Minibinder design against ribosomal RNA large subunit methyltransferase E

The target was ribosomal RNA large subunit methyltransferase E from Candidatus Kentron sp. TC.

Target sequence: MRASNSNPYRTTSRRNDPFVKKAKEAGYRSRAAYKLLEIDQRDHLFRLGDTVVDLGAAPGGWSQVAKEKIGKKGLVIAIDMLPIKPIHGVVSLKGDMRDRRMQNQILELLAGDAARVVISDMAPNISGSSVLDQPKILHVAESAFEAGIRFLAPGGDFLVKVFQGEGFDAFVSTVRCSFTKTHIRKPKASRPSSREVYILGLGLSSNA

Starting binder sequence: VREREIEFDIGNKRYVLTIDDDDDKKTVTLRIEEKDDDDGSRTTIAVAVFDNDDDDDDDAELRRRLVIVLLRFLRSLA

This is the structural model for those sequences.
């Protein structure tokens, strides 16, 4: 989604969203940037010089935040099936992060510089039916976790969007088995009525 | 602003590497596109943008890292 032009899917209420306006004024491509900024402020996710992989990165708001926080010497690799308008200091790849060949290409590209942080703000298109939507949402989060484990260095950190509901507790348990610490975060930029939360896995275990 | 294009084949697929050197912004954009032989359309599969300011050592280091990453990506297409 482009940050500057009208979107035929937008409603009047979305145009008045204070985080959308804030994102435009700050040059972020998406209000989602403020969710990541809040999590980083609390949990100190990004460090100078980090290598970060952003799964499902389009339009690029999270990659913008990551690049700002890791500094000039840090590296962000952004991947999405959708095109990503180029971001200064970011390598953008077009592809399906679930594809094993694409994952192998990313591993080669990382060679010796395994990611310290993997982030994912992916969600499927929702139908409005919880019966149809929840399995898709969970599947996307599970796919991001499986790919992320392959890219992360030992001791690395993982952040993924997920929705509370059926299968959520089992997914959290899976993340807890792989990381030293696990937190569930609800950013203020997320609507209180939304089931959206973020699972933060800190310190990928060597035995994962 | 200067743009150079290099076409090349890896296996049965054709690619275009574009190097877009913008002297006014002091940036370089490296873009790799897959080219459809039938209609000539191009799909961007990788892109990196970096500063090309020879007076800044940190910009030179980032440039080197981003170029190395894209070269690794090119090798992975084989």
């Amino acid at each position: 989604m482009r940050a500057s032009n009208s979107n035929p899917y937008r409603t009047t209420s979305r145009r008045n969203d204070p985080f959308v306006k804030k994102a435009k004024e700050a040059g972020y491509r998406s209000r989602a940037a403020y969710k990541l900024l809040e999590i980083d402020q609390r949990d100190h996710l990004f460090r100078l010089g980090d290598t970060v992989v952003d799964l499902g990165a389009a339009p690029g708001g999270w990659s913008q935040v990551a690049k700002e926080k890791i500094g000039k010497k840090g590296l962000v690799i952004a991947i999405d099936m959708l095109p990503i308008k180029p971001i200064h200091g970011v390598v953008s790849l077009k592809g399906d992060m679930r594809d094993r060949r694409m994952q192998n290409q990313i591993l080669e590209l990382l060679a010796g510089d395994a990611a310290r942080v993997v982030i994912s703000d992916m969600a499927p298109n929702i139908s409005g039916s919880s019966v149809l939507d929840q399995p898709k949402i969970l599947h996307v989060a599970e796919s991001a976790f499986e790919a992320g484990i392959r890219f992360l260095a030992p001791g690395g950190d993982f952040l993924v969007k997920v929705f509370q509901g059926e299968g959520f507790d089992a997914f959290v348990s899976t993340v807890r088995c792989s990381f030293t610490k696990t937190h569930i975060r609800k950013p203020k930029a997320s609507r209180p009525s939304s089931r959206e939360v973020y699972i933060l896995g800190l310190g990928l275990s060597s035995n994962a | 602003v200067r743009e150079r294009e290099i076409e090349f084949d890896i296996g049965n697929k054709r690619y275009v590497l574009t190097i877009d050197d913008d002297d006014d912004k002091k940036t370089v954009t490296l873009r790799i596109e897959e080219k459809d032989d039938d209609d000539g359309s191009r799909t961007t599969i990788a892109v990196a943008v970096f500063d090309n300011d020879d007076d800044d050592d940190d910009d030179a280091e980032l440039r080197r890292r981003l170029v190395i990453v894209l070269l690794r990506f090119l090798r992975s297409l084989a």

Nothing was measured experimentally; all structures and binding effects were predicted by computation.

1. The first step changed binder arginine 64 to glutamate, at a helix position without stable target contact. Its predicted effect on binding: probably a wash. Glu64 also stayed out of contact, and a new salt bridge between binder Glu61 and target Lys73 brought no evident benefit. The starting design remained the template.

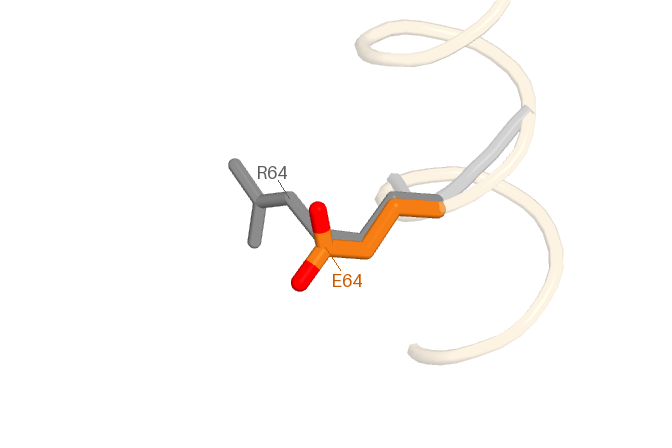
Arginine 64 to glutamate, with the old side chain gray and the new one orange; target residues, blue in other close-ups, are too distant to appear. Only one of the repeated predictions is pictured each time, with dashes for its possible hydrogen bonds; the text follows the consensus of the predictions, so the two can differ.

2. Two replacements came in the binder's fourth strand: threonine 44 to valine and valine 49 to leucine. Thr44 had grazed target Lys94, while Val49 had rested against target His88 and shared a backbone hydrogen bond with Gly89. The takeaway: predicted binding improved, and both entered the template. Leu49 kept those contacts and added target Pro86 and Ile87, Val44 stayed peripheral, and binder Ala48 lost target Val91. Leucine's longer reach plausibly helped, though neither replacement was tested alone.

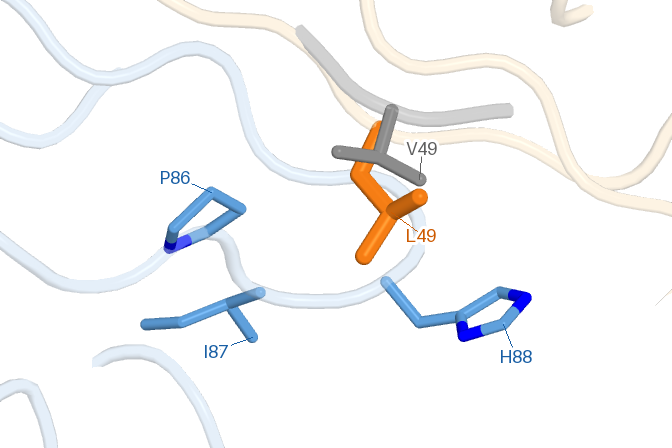
Valine 49 to leucine, with target Pro86, Ile87 and His88.

3. This step changed phenylalanine 50 to leucine in the fourth strand and aspartate 56 to tyrosine in a loop. Phe50 had brushed target His88, and Asp56 had formed a salt bridge with target Lys72. Calculations indicated that the pair strongly disfavored complex formation, and it was dropped. Neither new residue held a target contact. Losing the charge pair may have hurt, as may removing an aromatic ring from the binder's fold.

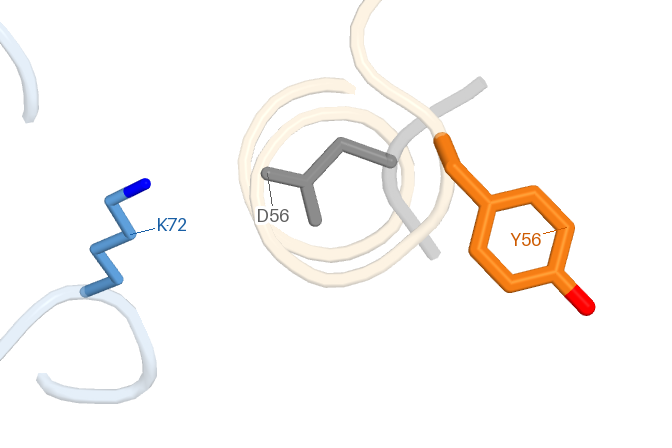
Aspartate 56 to tyrosine, with target Lys72.

4. Leucine 49 to phenylalanine was combined with leucine 66 to phenylalanine. Leu49 had covered the target loop from Pro86 to His88, and Leu66, in the helix, had touched target Gly89. Status of the pair: predicted affinity fell below the template's. Phe49 kept the same partners, Phe66 added target Leu75 and Val91, and binder Leu62 met target Lys72. The extra bulk may have fitted poorly despite the added contacts.

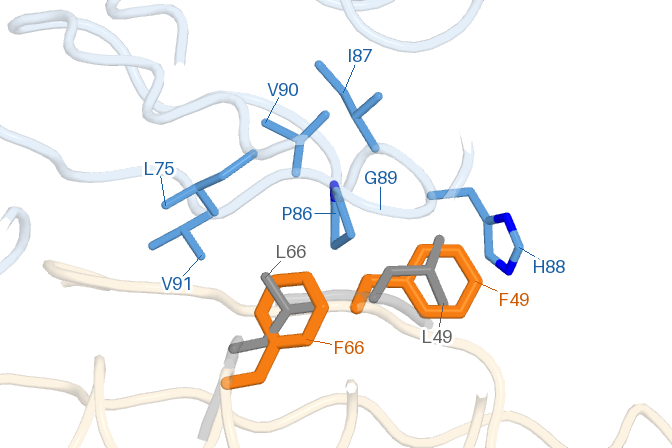
Leucines 49 and 66 to phenylalanine, with target Leu75 and Pro86 through Val91.

5. Alanine 46 to valine altered a fourth-strand residue in faint contact with target Ser92 and Leu93. Its computed effect on binding: probable impairment, so alanine stayed. Val46 lay against target Leu93 and binder Arg72 reached target Glu108, but binder Asp51 lost its hydrogen bond to target His88. The branched side chain may have shifted the paired strands.

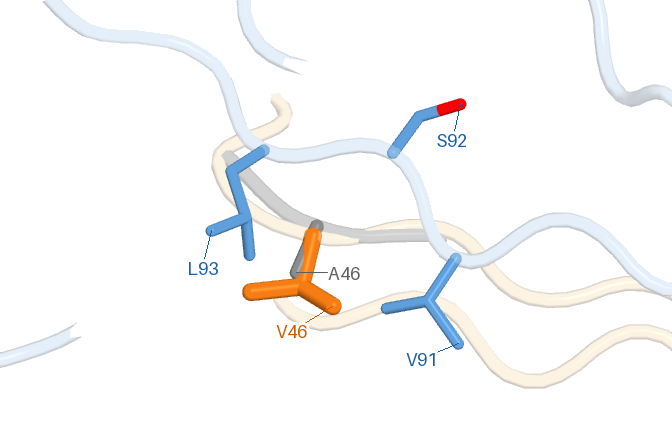
Alanine 46 to valine, with target Val91, Ser92 and Leu93.

6. Leucine 62 to glutamine changed a helix residue that had only skimmed target Lys67, Lys72, Gly74 and Gly89. The takeaway here: modelled binding improved, and Gln62 joined the template. It formed a hydrogen bond to the backbone of target Lys72. A long polar side chain probably suited this lysine-rich edge better than a hydrocarbon.

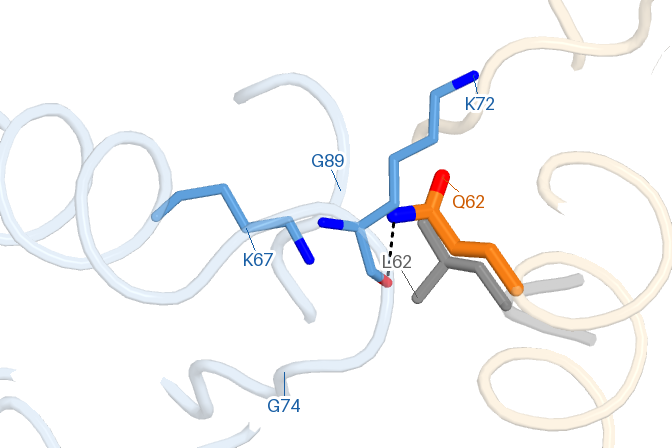
Leucine 62 to glutamine, with target Lys67, Lys72, Gly74 and Gly89.

7. Isoleucine 45 to glutamine replaced a fourth-strand residue whose backbone had paired with that of target Lys94. Calculations indicated that this heavily disfavored the complex, and it was discarded. No reliable bound arrangement emerged, so new contacts could not be assigned. Isoleucine favors strands and may have held this backbone in position for pairing.

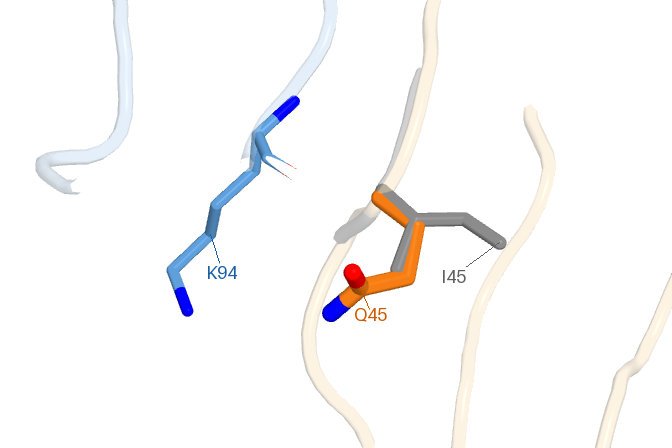
Isoleucine 45 to glutamine, with target Lys94.

8. The helix received two replacements, glutamine 62 to asparagine and arginine 72 to methionine. Gln62 had hydrogen-bonded to the target backbone at Lys72; Arg72 had done so at Leu109 while lying against Leu109 and Ala111. Their status: computed affinity diminished versus the template. Both bonds disappeared, leaving Asn62 with glancing contacts and Met72 with target Ala111. Binder Ser76 also lost its bond to target Gln105, although binder Val47 and Ala48 gained contacts. Asparagine was perhaps too short, and methionine lacks arginine's donor groups, but their effects were not separated.

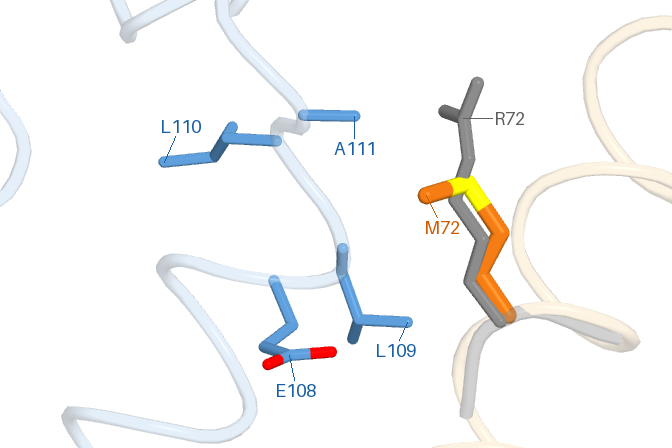
Arginine 72 to methionine, with target Glu108 through Ala111.

9. Next came leucine 66 to glutamate and arginine 72 to glutamate. Leu66 had touched target Gly89, and Arg72 target Leu109 and Ala111. The expected effect on binding: severe impairment, so neither was kept. Glu66 reached target Gly89 and Val91, while Glu72 touched Leu109 without the hydrogen bond. Binder Gln62 also lost its bond, and binder Arg65 left target Leu75. Carboxylates were probably costly to shield from water against this largely nonpolar surface.

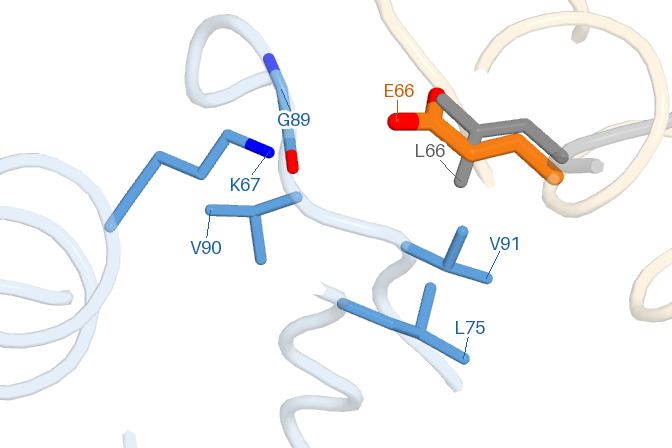
Leucine 66 to glutamate, with target Lys67, Leu75 and Gly89 through Val91.

10. Valine 47 to threonine changed a fourth-strand residue that had touched target Pro86 and paired with the Ser92 backbone. The takeaway: predicted binding held steady, and valine stayed. Thr47 kept both interactions, probably because its shape resembles valine's, and binder Thr29 reached target Pro86. Binder Gln62 lost its hydrogen bond, suggesting that this bond was dispensable or its loss was offset.

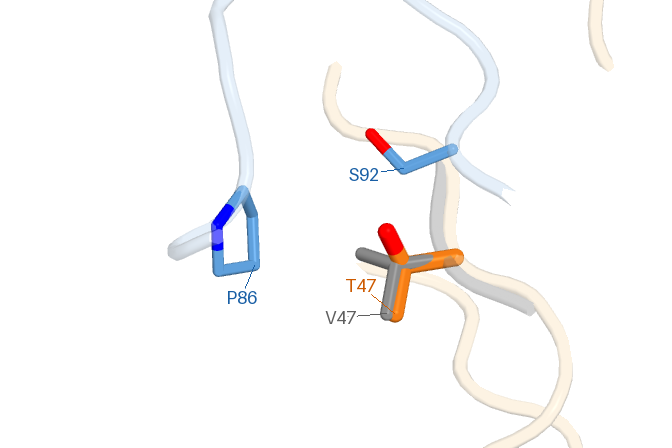
Valine 47 to threonine, with target Pro86 and Ser92.

11. Near the helix end, leucine 77 to asparagine replaced a residue in light contact with target Arg101 and Gln105. Calculations indicated that complex formation became much less favorable than with the template. Yet Asn77 hydrogen-bonded to both residues, using its backbone for Arg101, and binder Phe73 gained target Met102 and Gln105. Binder Ser76 switched to bonding Gln105 through its own backbone. These contacts did not explain the decline; leucine may have stabilized the binder's helix or core.

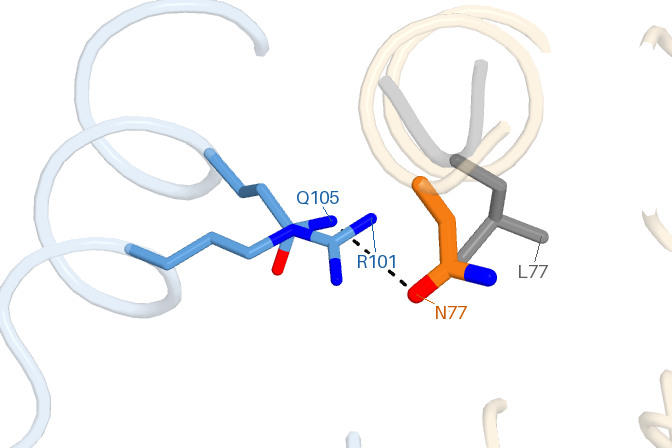
Leucine 77 to asparagine, with target Arg101 and Gln105.

12. Leucine 49 to phenylalanine was then made alone, where leucine had covered target Pro86, Ile87 and His88. Its status: predicted affinity was retained, and the template stood. Phe49 reproduced leucine's contacts, suggesting room for a ring. This pointed to Phe66 as the likelier liability in step 4, although the template had since changed.

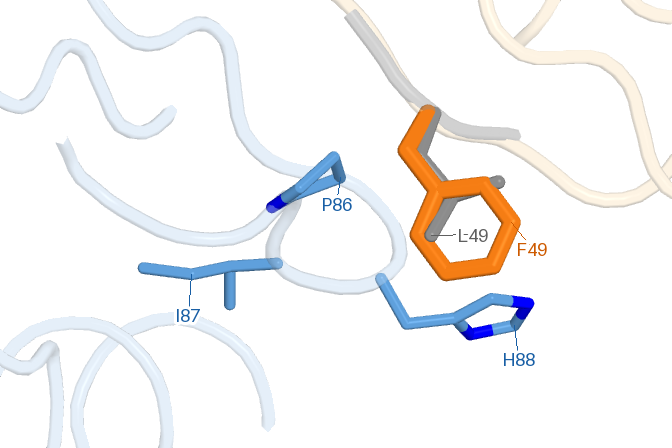
Leucine 49 to phenylalanine, with target Pro86, Ile87 and His88.

13. Valine 69 to glutamine altered a helix residue nestled among target Leu75, Val91 and Leu109. The modelled effect on binding: major impairment, so valine remained. Gln69 lost Val91, binder Arg65 lost target Thr51 and Leu75, and binder Arg72 lost its bond to target Leu109. A longer, polar side chain probably disrupted this hydrophobic patch and displaced its neighbors.

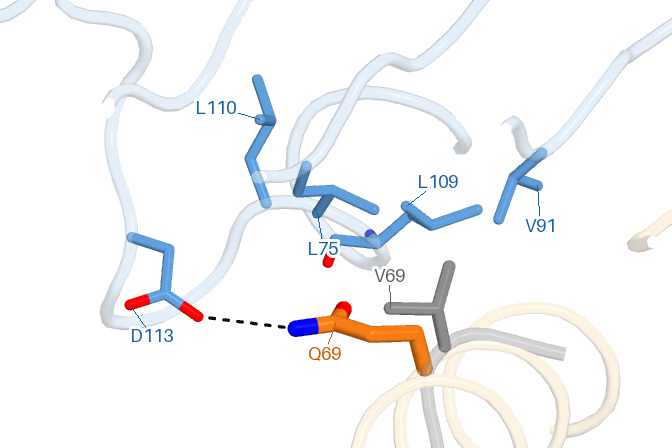
Valine 69 to glutamine, with target Leu75, Val91, Leu109, Leu110 and Asp113.

14. Glycine 11 to alanine accompanied leucine 49 to methionine. Gly11, in a loop, had no lasting target partner, while Leu49 had lain along target Pro86 to His88. The takeaway for the pair: computed binding held level, and neither was adopted. Ala11 stayed out of contact, and Met49, another sizable hydrophobic residue, apparently stood in for leucine with the same partners. Binder Thr27 and Thr29 reached target His88 and Pro86, respectively.

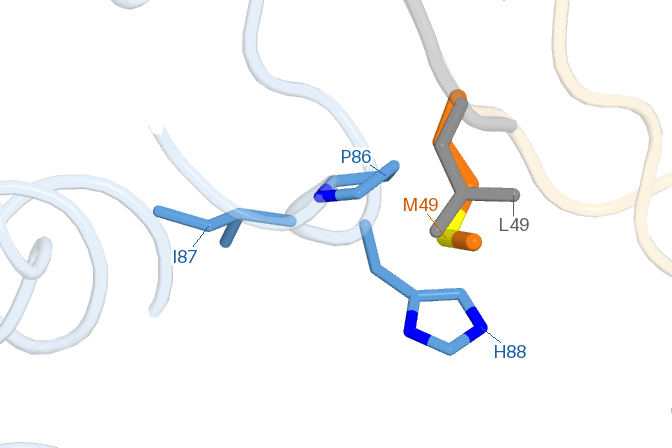
Leucine 49 to methionine, with target Pro86, Ile87 and His88.

15. Leucine 70 to methionine changed a helix residue that had grazed target Val91. Calculations indicated that it favored complex formation, and it entered the template. Met70 also only grazed Val91, so contacts did not explain the gain. Its flexible side chain may have settled better within the binder.

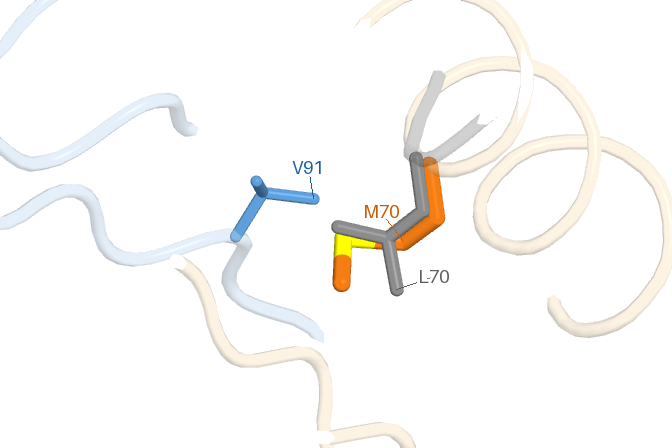
Leucine 70 to methionine, with target Val91.

16. Asparagine 12 to glycine replaced a loop residue lacking any persistent target contact. Its status: expected affinity roughly matched the template's, and asparagine stayed. Gly12 likewise found no partner, probably because this position lay outside the interface.

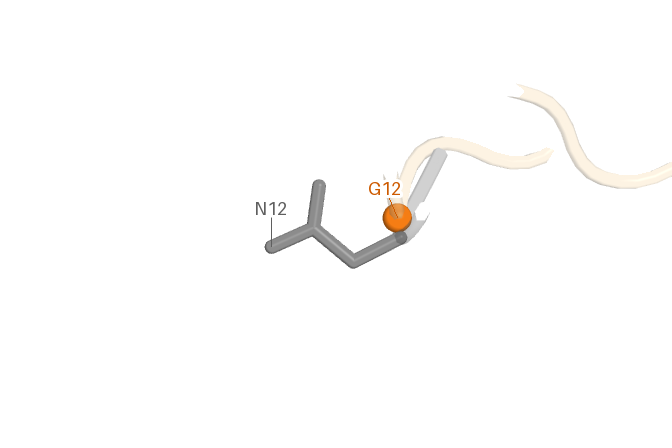
Asparagine 12 to glycine, with no target residue near enough to show.

The best design came from step 15 and carried Val44, Leu49, Gln62 and Met70. It was predicted to bind far better than the start, with a confidently modelled interface.

Final binder sequence: VREREIEFDIGNKRYVLTIDDDDDKKTVTLRIEEKDDDDGSRTVIAVALFDNDDDDDDDAEQRRRLVIVMLRFLRSLA

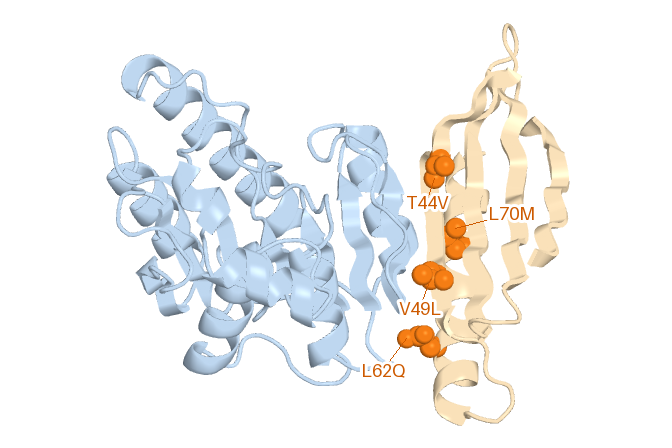
The final complex, with the target pale blue, the binder pale orange and side chains that differ from the start as orange spheres.

The predictions favored a binder strand whose backbone at positions 45, 47 and 49 paired with target Lys94, Ser92 and Gly89. They preferred isoleucine over glutamine at 45 and alanine over valine at 46, and accepted valine or threonine at 47. At 49, leucine, phenylalanine and methionine covered target Pro86 to His88 about equally well.

On the helix, the favored design set nonpolar Leu66, Val69 and Phe73 against the target surface formed by Leu75, Gly89, Val91, Leu93 and Leu109, with Met70 and Leu77 at the margins. Around that patch, the long donors Gln62, Arg65 and Arg72 reached the target backbone, while binder Asp56 and Asp59 paired with target Lys72. The predictions argued most clearly against polar amides at binder positions 45, 69 and 77. Paired replacements also cautioned, less decisively, against bulk or negative charge at 66, shortening Gln62, and giving up Phe50, Asp56 or Arg72.